# Fitting a minibinder to a Bacillales oxidase-domain protein

A tyrosine projects from a loop of the target, a pyridoxamine 5'-phosphate oxidase N-terminal domain-containing protein from Bacillales, and side chains from two helices of our 65-residue minibinder gather around it. Other target loops present a phenylalanine and a pair of arginines. Nothing here has been assayed: all structures and effects on binding are computed predictions.

Target sequence: MSEVVTQLSDSLYSLLQSETYVLLNTVDQESGGPTSSAISWVYAVDPSKLRLALDHRSRLVGNLKANPRATVTVFGQDTIYAINGRASVVQDPLDGVPFNMCCFDIQIDAVRNALFYGAQLVSPPEYAKVYDQRAADMLDRQVFEAMKKA

Starting binder: GEEEKDYDQKDLILNQVILFRIVEEAKEKGIKKSIDEIIDEFVAEAGDNVVLTRSDLEEAIRKMQ

This is the structural model for those sequences.
Amino acid sequence: MSEVVTQLSDSLYSLLQSETYVLLNTVDQESGGPTSSAISWVYAVDPSKLRLALDHRSRLVGNLKANPRATVTVFGQDTIYAINGRASVVQDPLDGVPFNMCCFDIQIDAVRNALFYGAQLVSPPEYAKVYDQRAADMLDRQVFEAMKKA
Amino acid sequence: GEEEKDYDQKDLILNQVILFRIVEEAKEKGIKKSIDEIIDEFVAEAGDNVVLTRSDLEEAIRKMQ
């Protein structure tokens, strides 16, 4: 019998302490189907809880408010993690940022290895901020600071 | 008032970073720009990808200045 893993490993927790591009999977409130969107304003509050921020106009906000079930997909060092959980509003609007954002916590209820048996991730995806890296980094810093104070 | 639309996260992020860059560069260079000038530059750069309302833009500019 296997037990459900409900906490981030030390390595996954450490990875989610700095900006990492992840996929946020939500249930679309219009279609009822799954969605996938890349986000980077996400970090692990503790091994059982993630925090993220989304612009109030994002389709993702409406999805999470209508159905709090979500998955955060993380490309780690040698595998892919699926972090399942339930979202709840922590602060709406999020203080300390120039844009109107909703801040959510995701209480983790499962952490799964999403890569098939016998395979290993050799080179996780690399990301670049191609529009304007300095401006994006400055905005990112403000958003992460605001989330940590929420 | 105006009807709000739900938007893709990618379009919102692009709008936010563009506006943030315009305002921050002006501040760093000591260049004084009006809200209208900043919004004109934003619209010219974002083109068809504008999703933030004028009210959103004005509020954000005030907070960043």

Each round mutates the best design so far, and only improvements are carried forward.

## Helix 1 and the N-terminal loop

Round 1 introduces tyrosine in place of Gln16 and glutamate in place of Asp56, and predicted binding weakens. In the binder's helix 1, position 16 trades its hydrogen bond to target Asp55 for one to Gln142 and packs more widely. Glu56, in helix 3, keeps the salt bridge to target Arg57. The binder shifts, losing hydrogen bonds from its Tyr7 and Gln9. The bulky ring may be responsible, but the two mutations cannot be separated here.

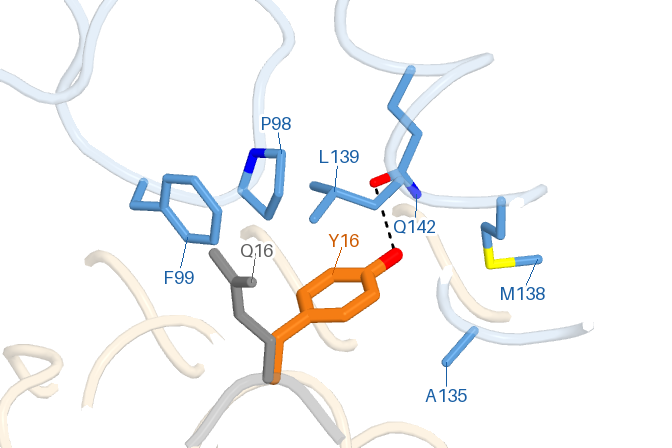
Tyrosine (orange) in place of Gln16 (gray), with target residues including Phe99, Leu139 and Gln142 in blue and the old binder laid onto the new pose. The close-ups each come from a single predicted structure, whose polar contacts are dashed; the text counts only contacts that most of the models share.

In round 2, alanine in place of Phe20 should come out level with the best design so far. The ring lies against target Ala135, Met138, Leu139 and Gln142, whereas alanine only grazes Ala135 and Met138. The contacts do not explain why this loss is tolerated.

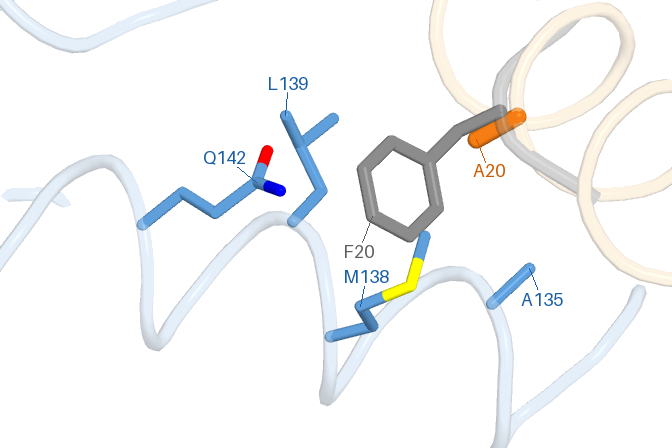
Alanine in place of Phe20, beside target Ala135, Met138, Leu139 and Gln142.

The round 3 binder, bearing tryptophan in place of both Val17 and Met64, is predicted to engage the target far less tightly. Position 17 keeps target Tyr131 and Ala136 and exchanges Ala135 for Lys129, while position 64 stays on target Pro98. Crowding is plausible, though either ring could be the cause.

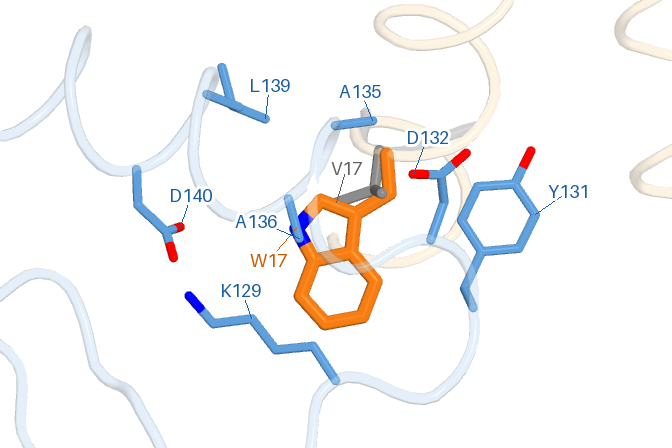
Tryptophan in place of Val17, near target Lys129, Tyr131, Ala135 and Ala136.

For the round 4 variant, with arginine in place of Glu4, predicted affinity holds steady. Glutamate hydrogen-bonds to target His56 and touches Arg57, while arginine finds no lasting partner. This end of the binder's loop seems to contribute little.

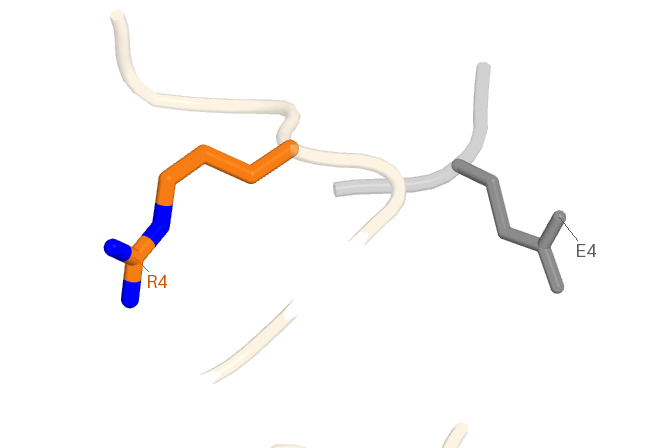
Arginine in place of Glu4, with the old binder laid onto the new pose and no target residue near enough to draw.

When round 5 introduces threonine in place of Gln9 and glutamine in place of Glu28, modelled binding weakens. Thr9 keeps the hydrogen bond to target Ser58 but loses Leu60, and binder Ile13 leaves target Trp41. At position 28, a salt bridge to target Arg134 becomes a hydrogen bond. Lost packing, lost charge or both could account for the decline.

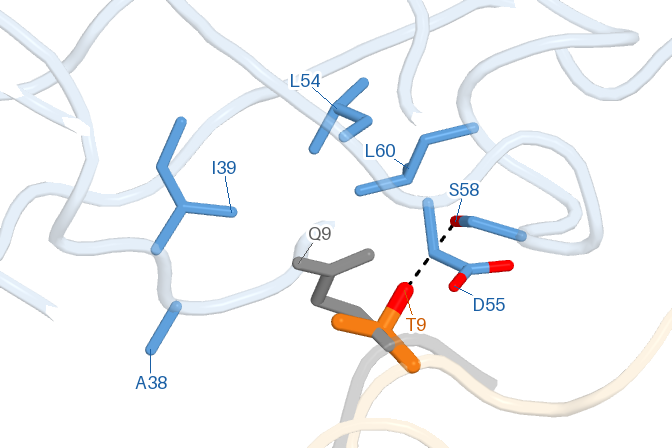
Threonine in place of Gln9, near target Ile39, Ser58 and Leu60.

If proline in place of Leu12 is tested, as in round 6, it should match the best design so far. Leucine covers target Asp55, Arg57 and Ser58, and proline reaches only Asp55. Binder Tyr7 also loses its backbone hydrogen bond to target Arg57. Proline may be tolerated because it sits near the start of the helix.

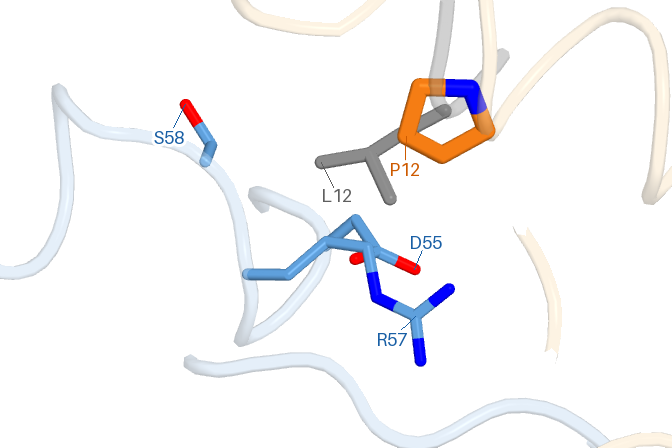
Proline in place of Leu12, beside target Asp55, Arg57 and Ser58.

## Around target Arg134 and Arg57

The round 7 binder, bearing lysine in place of Asp6 and tyrosine in place of Glu24, is predicted to engage the target more tightly. Position 6 keeps its contact with target Arg59, adding Arg57 and a hydrogen bond to the His56 backbone. Position 24 keeps target Met138 and now lies against Arg134 and hydrogen-bonds to it. These gains apparently outweigh a lost salt bridge between binder Arg21 and target Asp132. Neither mutation can take sole credit, and both are carried forward.

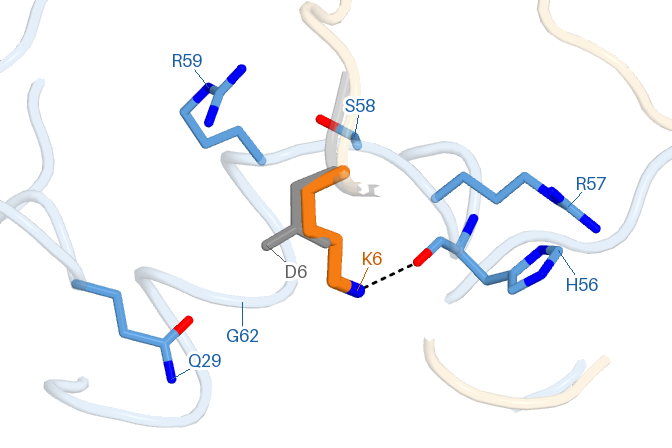
Lysine in place of Asp6, near target His56, Arg57 and Arg59.

For the round 8 variant, with leucine in place of Glu28, predicted affinity declines steeply. No reliable bound arrangement emerges, so we must reason from the old contact. Leucine cannot form glutamate's salt bridge with target Arg134, which suggests that this charge pair anchors the far end of helix 1.

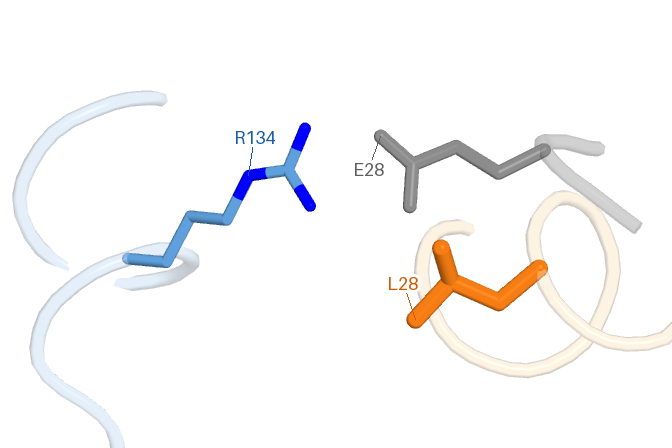
Leucine in place of Glu28, laid onto the earlier design's pose beside target Arg134.

When round 9 introduces aspartate in place of Thr53, computed binding is essentially unchanged. Either side chain at this loop position only brushes target Arg57, so the added charge probably lacks the geometry for a useful pairing.

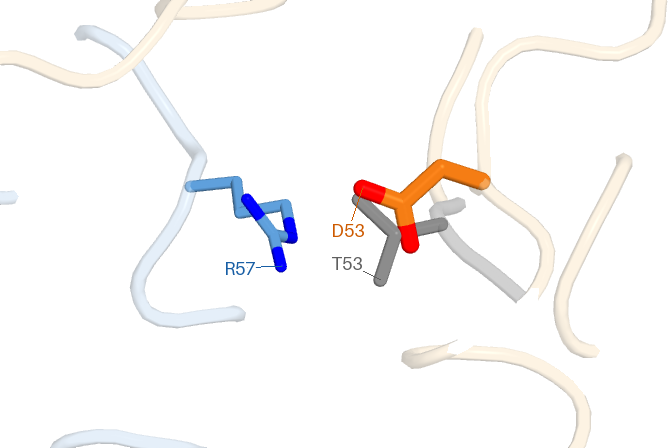
Aspartate in place of Thr53, near target Arg57.

In round 10, alanine in place of Asp56 should come out even with the best design so far. The salt bridge to target Arg57 disappears, and alanine makes no persistent contact. Compare binder Glu28: salt bridges that look alike can apparently differ greatly in value.

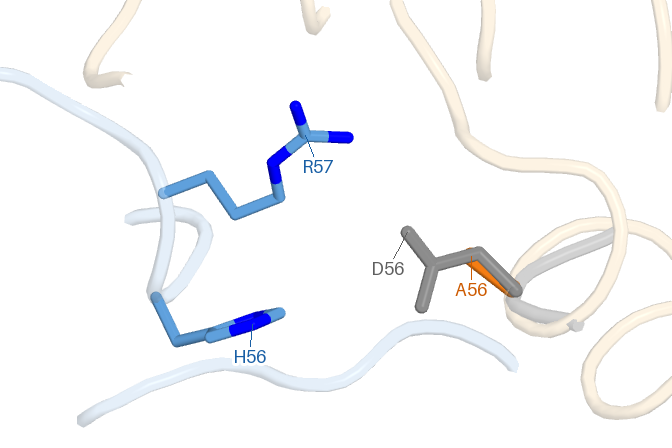
Alanine in place of Asp56, near target His56 and Arg57.

## The middle of helix 1

The round 11 binder, bearing leucine in place of Gln16, is expected to hold the target more tightly. It gives up the hydrogen bond to target Asp55, keeps Phe99 and reaches Trp41, while binder Gln9 gains contact with target Ile39. A nonpolar side chain probably suits these aromatic neighbours better than an amide, which is costly to remove from water. Leu16 is carried forward.

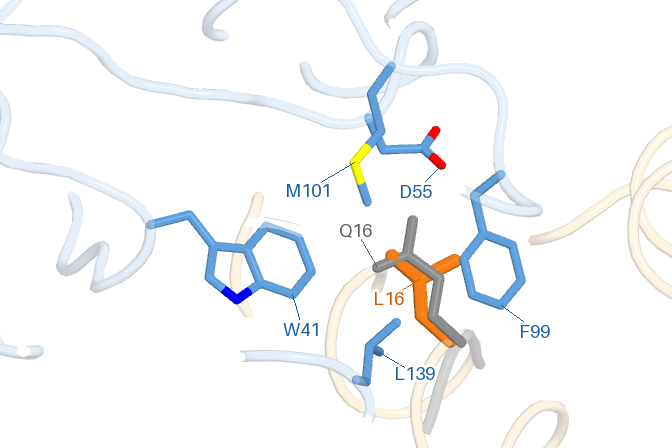
Leucine in place of Gln16, among target Trp41, Asp55 and Phe99.

For the round 12 variant, with arginine in place of Leu12, modelled affinity falls sharply. Leucine rests on target Asp55, Arg57 and Ser58, but the variant cannot be placed with confidence. Since proline is tolerated here, the likelier problem is a long, positive side chain beside target Arg57, rather than lost packing.

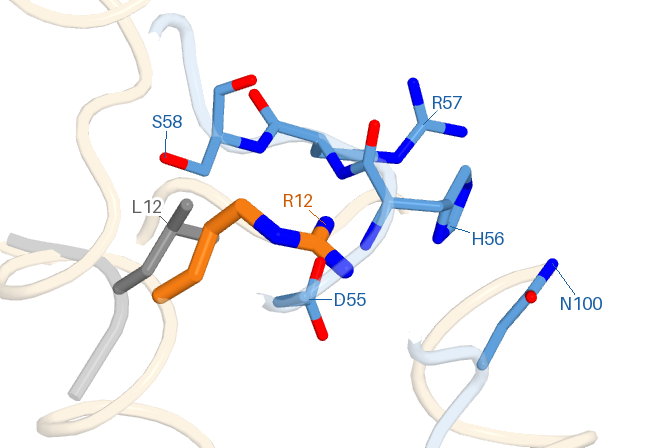
Arginine in place of Leu12, laid onto the earlier design's pose near target Asp55, Arg57 and Ser58.

When round 13 introduces tryptophan in place of Arg21, predicted binding is greatly weakened. Arginine hydrogen-bonds to target Tyr131, lies along Tyr131, Asp132 and Ala135, and in the current design again forms a salt bridge with Asp132. The variant has no dependable pose. A rigid, neutral ring presumably cannot reproduce arginine's flexible reach and polar contacts.

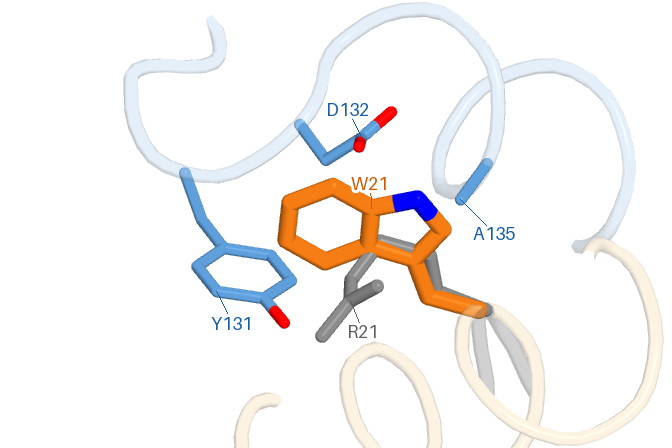
Tryptophan in place of Arg21, laid onto the earlier design's pose beside target Tyr131, Asp132 and Ala135.

If valine in place of Leu16 is tested, as in round 14, it should fall far behind the best design so far. Valine keeps target Phe99 but loses Trp41, and binder Leu14 parts from target Tyr131. Valine's shorter reach and lower preference for helices may both contribute.

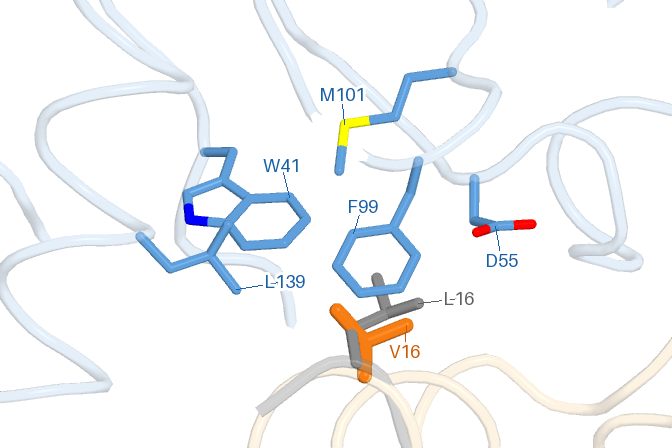
Valine in place of Leu16, among target Trp41, Asp55 and Phe99.

The round 15 binder, bearing phenylalanine in place of Leu14, is predicted to engage the target less tightly. Both side chains touch target Tyr131, but with phenylalanine present, binder Ile18 and Arg21 lose their contacts with that tyrosine. The larger ring seems to disturb the cluster around it.

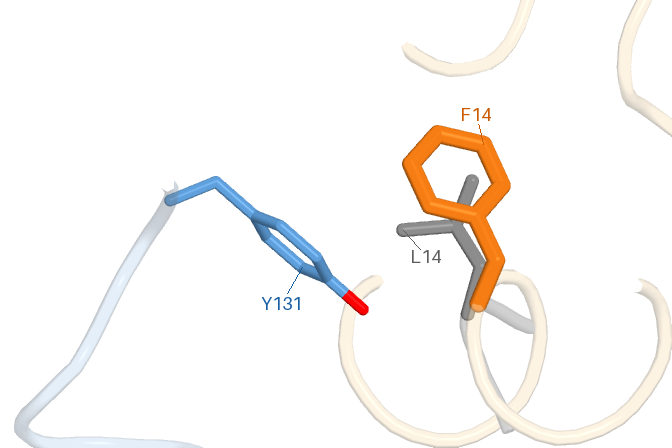
Phenylalanine in place of Leu14, beside target Tyr131.

## Around target Phe99

For the round 16 variant, with serine in place of Ala60, predicted affinity improves. This helix 3 position stays against target Phe99 and adds a hydrogen bond to Arg57. Binder Leu52 also meets target Arg57, although binder Lys6 loses some packing. The small hydroxyl appears to add a polar link without crowding, and Ser60 is carried forward.

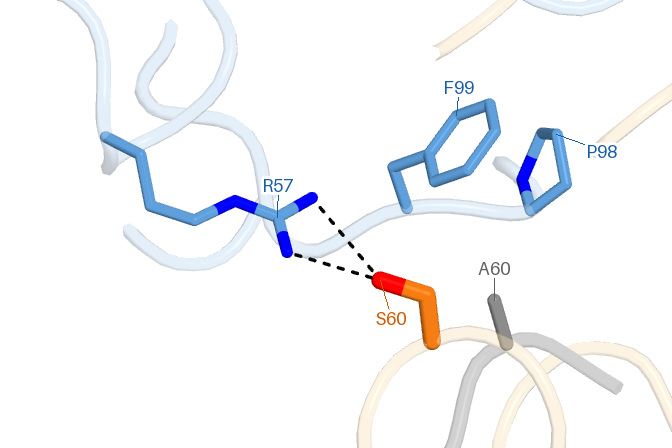
Serine in place of Ala60, near target Arg57, Pro98 and Phe99.

When round 17 introduces proline in place of Leu16, computed binding weakens. Leucine now touches target Asp55 and Phe99, and proline keeps only Phe99. Despite new contacts from binder Leu19 and Ser60, the binder's Ile13 loses target Trp41 and its Phe20 loses target Phe99 and Ala135. Proline lacks a backbone NH and may distort the helix this far in.

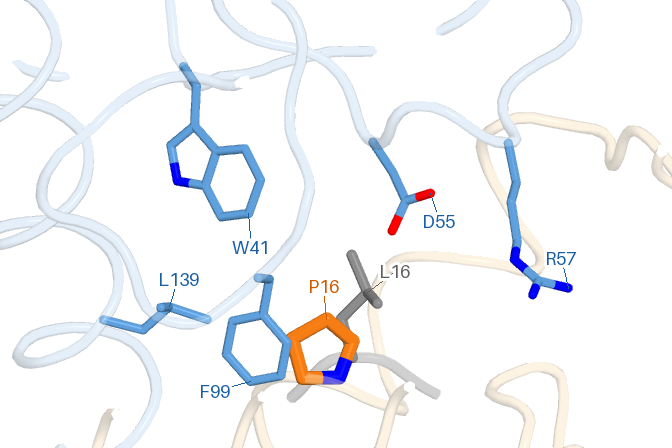
Proline in place of Leu16, among target Trp41, Asp55 and Phe99.

## The whole interface

The best design overall has lysine in place of Asp6, leucine in place of Gln16, tyrosine in place of Glu24 and serine in place of Ala60. It is predicted to bind far better than the starting binder, with a confidently modelled interface.

Final binder: GEEEKKYDQKDLILNLVILFRIVYEAKEKGIKKSIDEIIDEFVAEAGDNVVLTRSDLEESIRKMQ

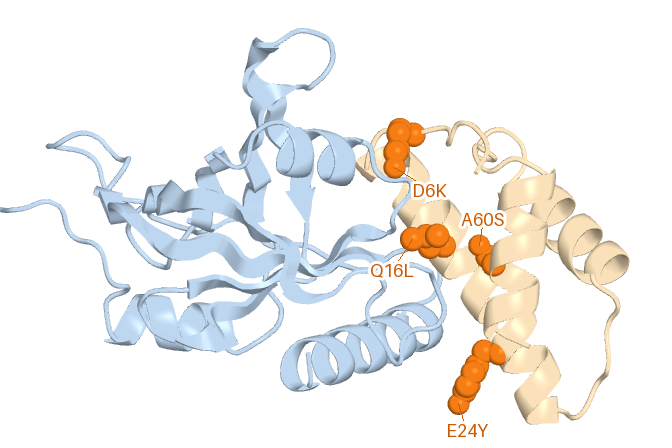
The final complex, with the target pale blue, the binder pale orange and the side chains that differ from the start as orange spheres.

The predictions favor a binder whose helix 1 carries the interface, with leucine at 16 against target Phe99, arginine at 21 beside target Tyr131 and Asp132, and glutamate at 28 paired with target Arg134. Around target Tyr131, they favor keeping the binder's aliphatic Leu14 and, less certainly, Val17. They also reward a small hydrogen-bonding residue at binder position 60, facing target Arg57, and the binder's Lys6 and Tyr24 taken together. Binder positions 4, 20, 53 and 56 tolerate the substitutions tried.

In the binder, the predictions argue against arginine at 12, phenylalanine at 14, valine or proline at 16, tryptophan at 21 and leucine at 28. Large rings at 16, 17 and 64 and threonine at 9 also deserve caution, though that evidence comes only from paired mutations.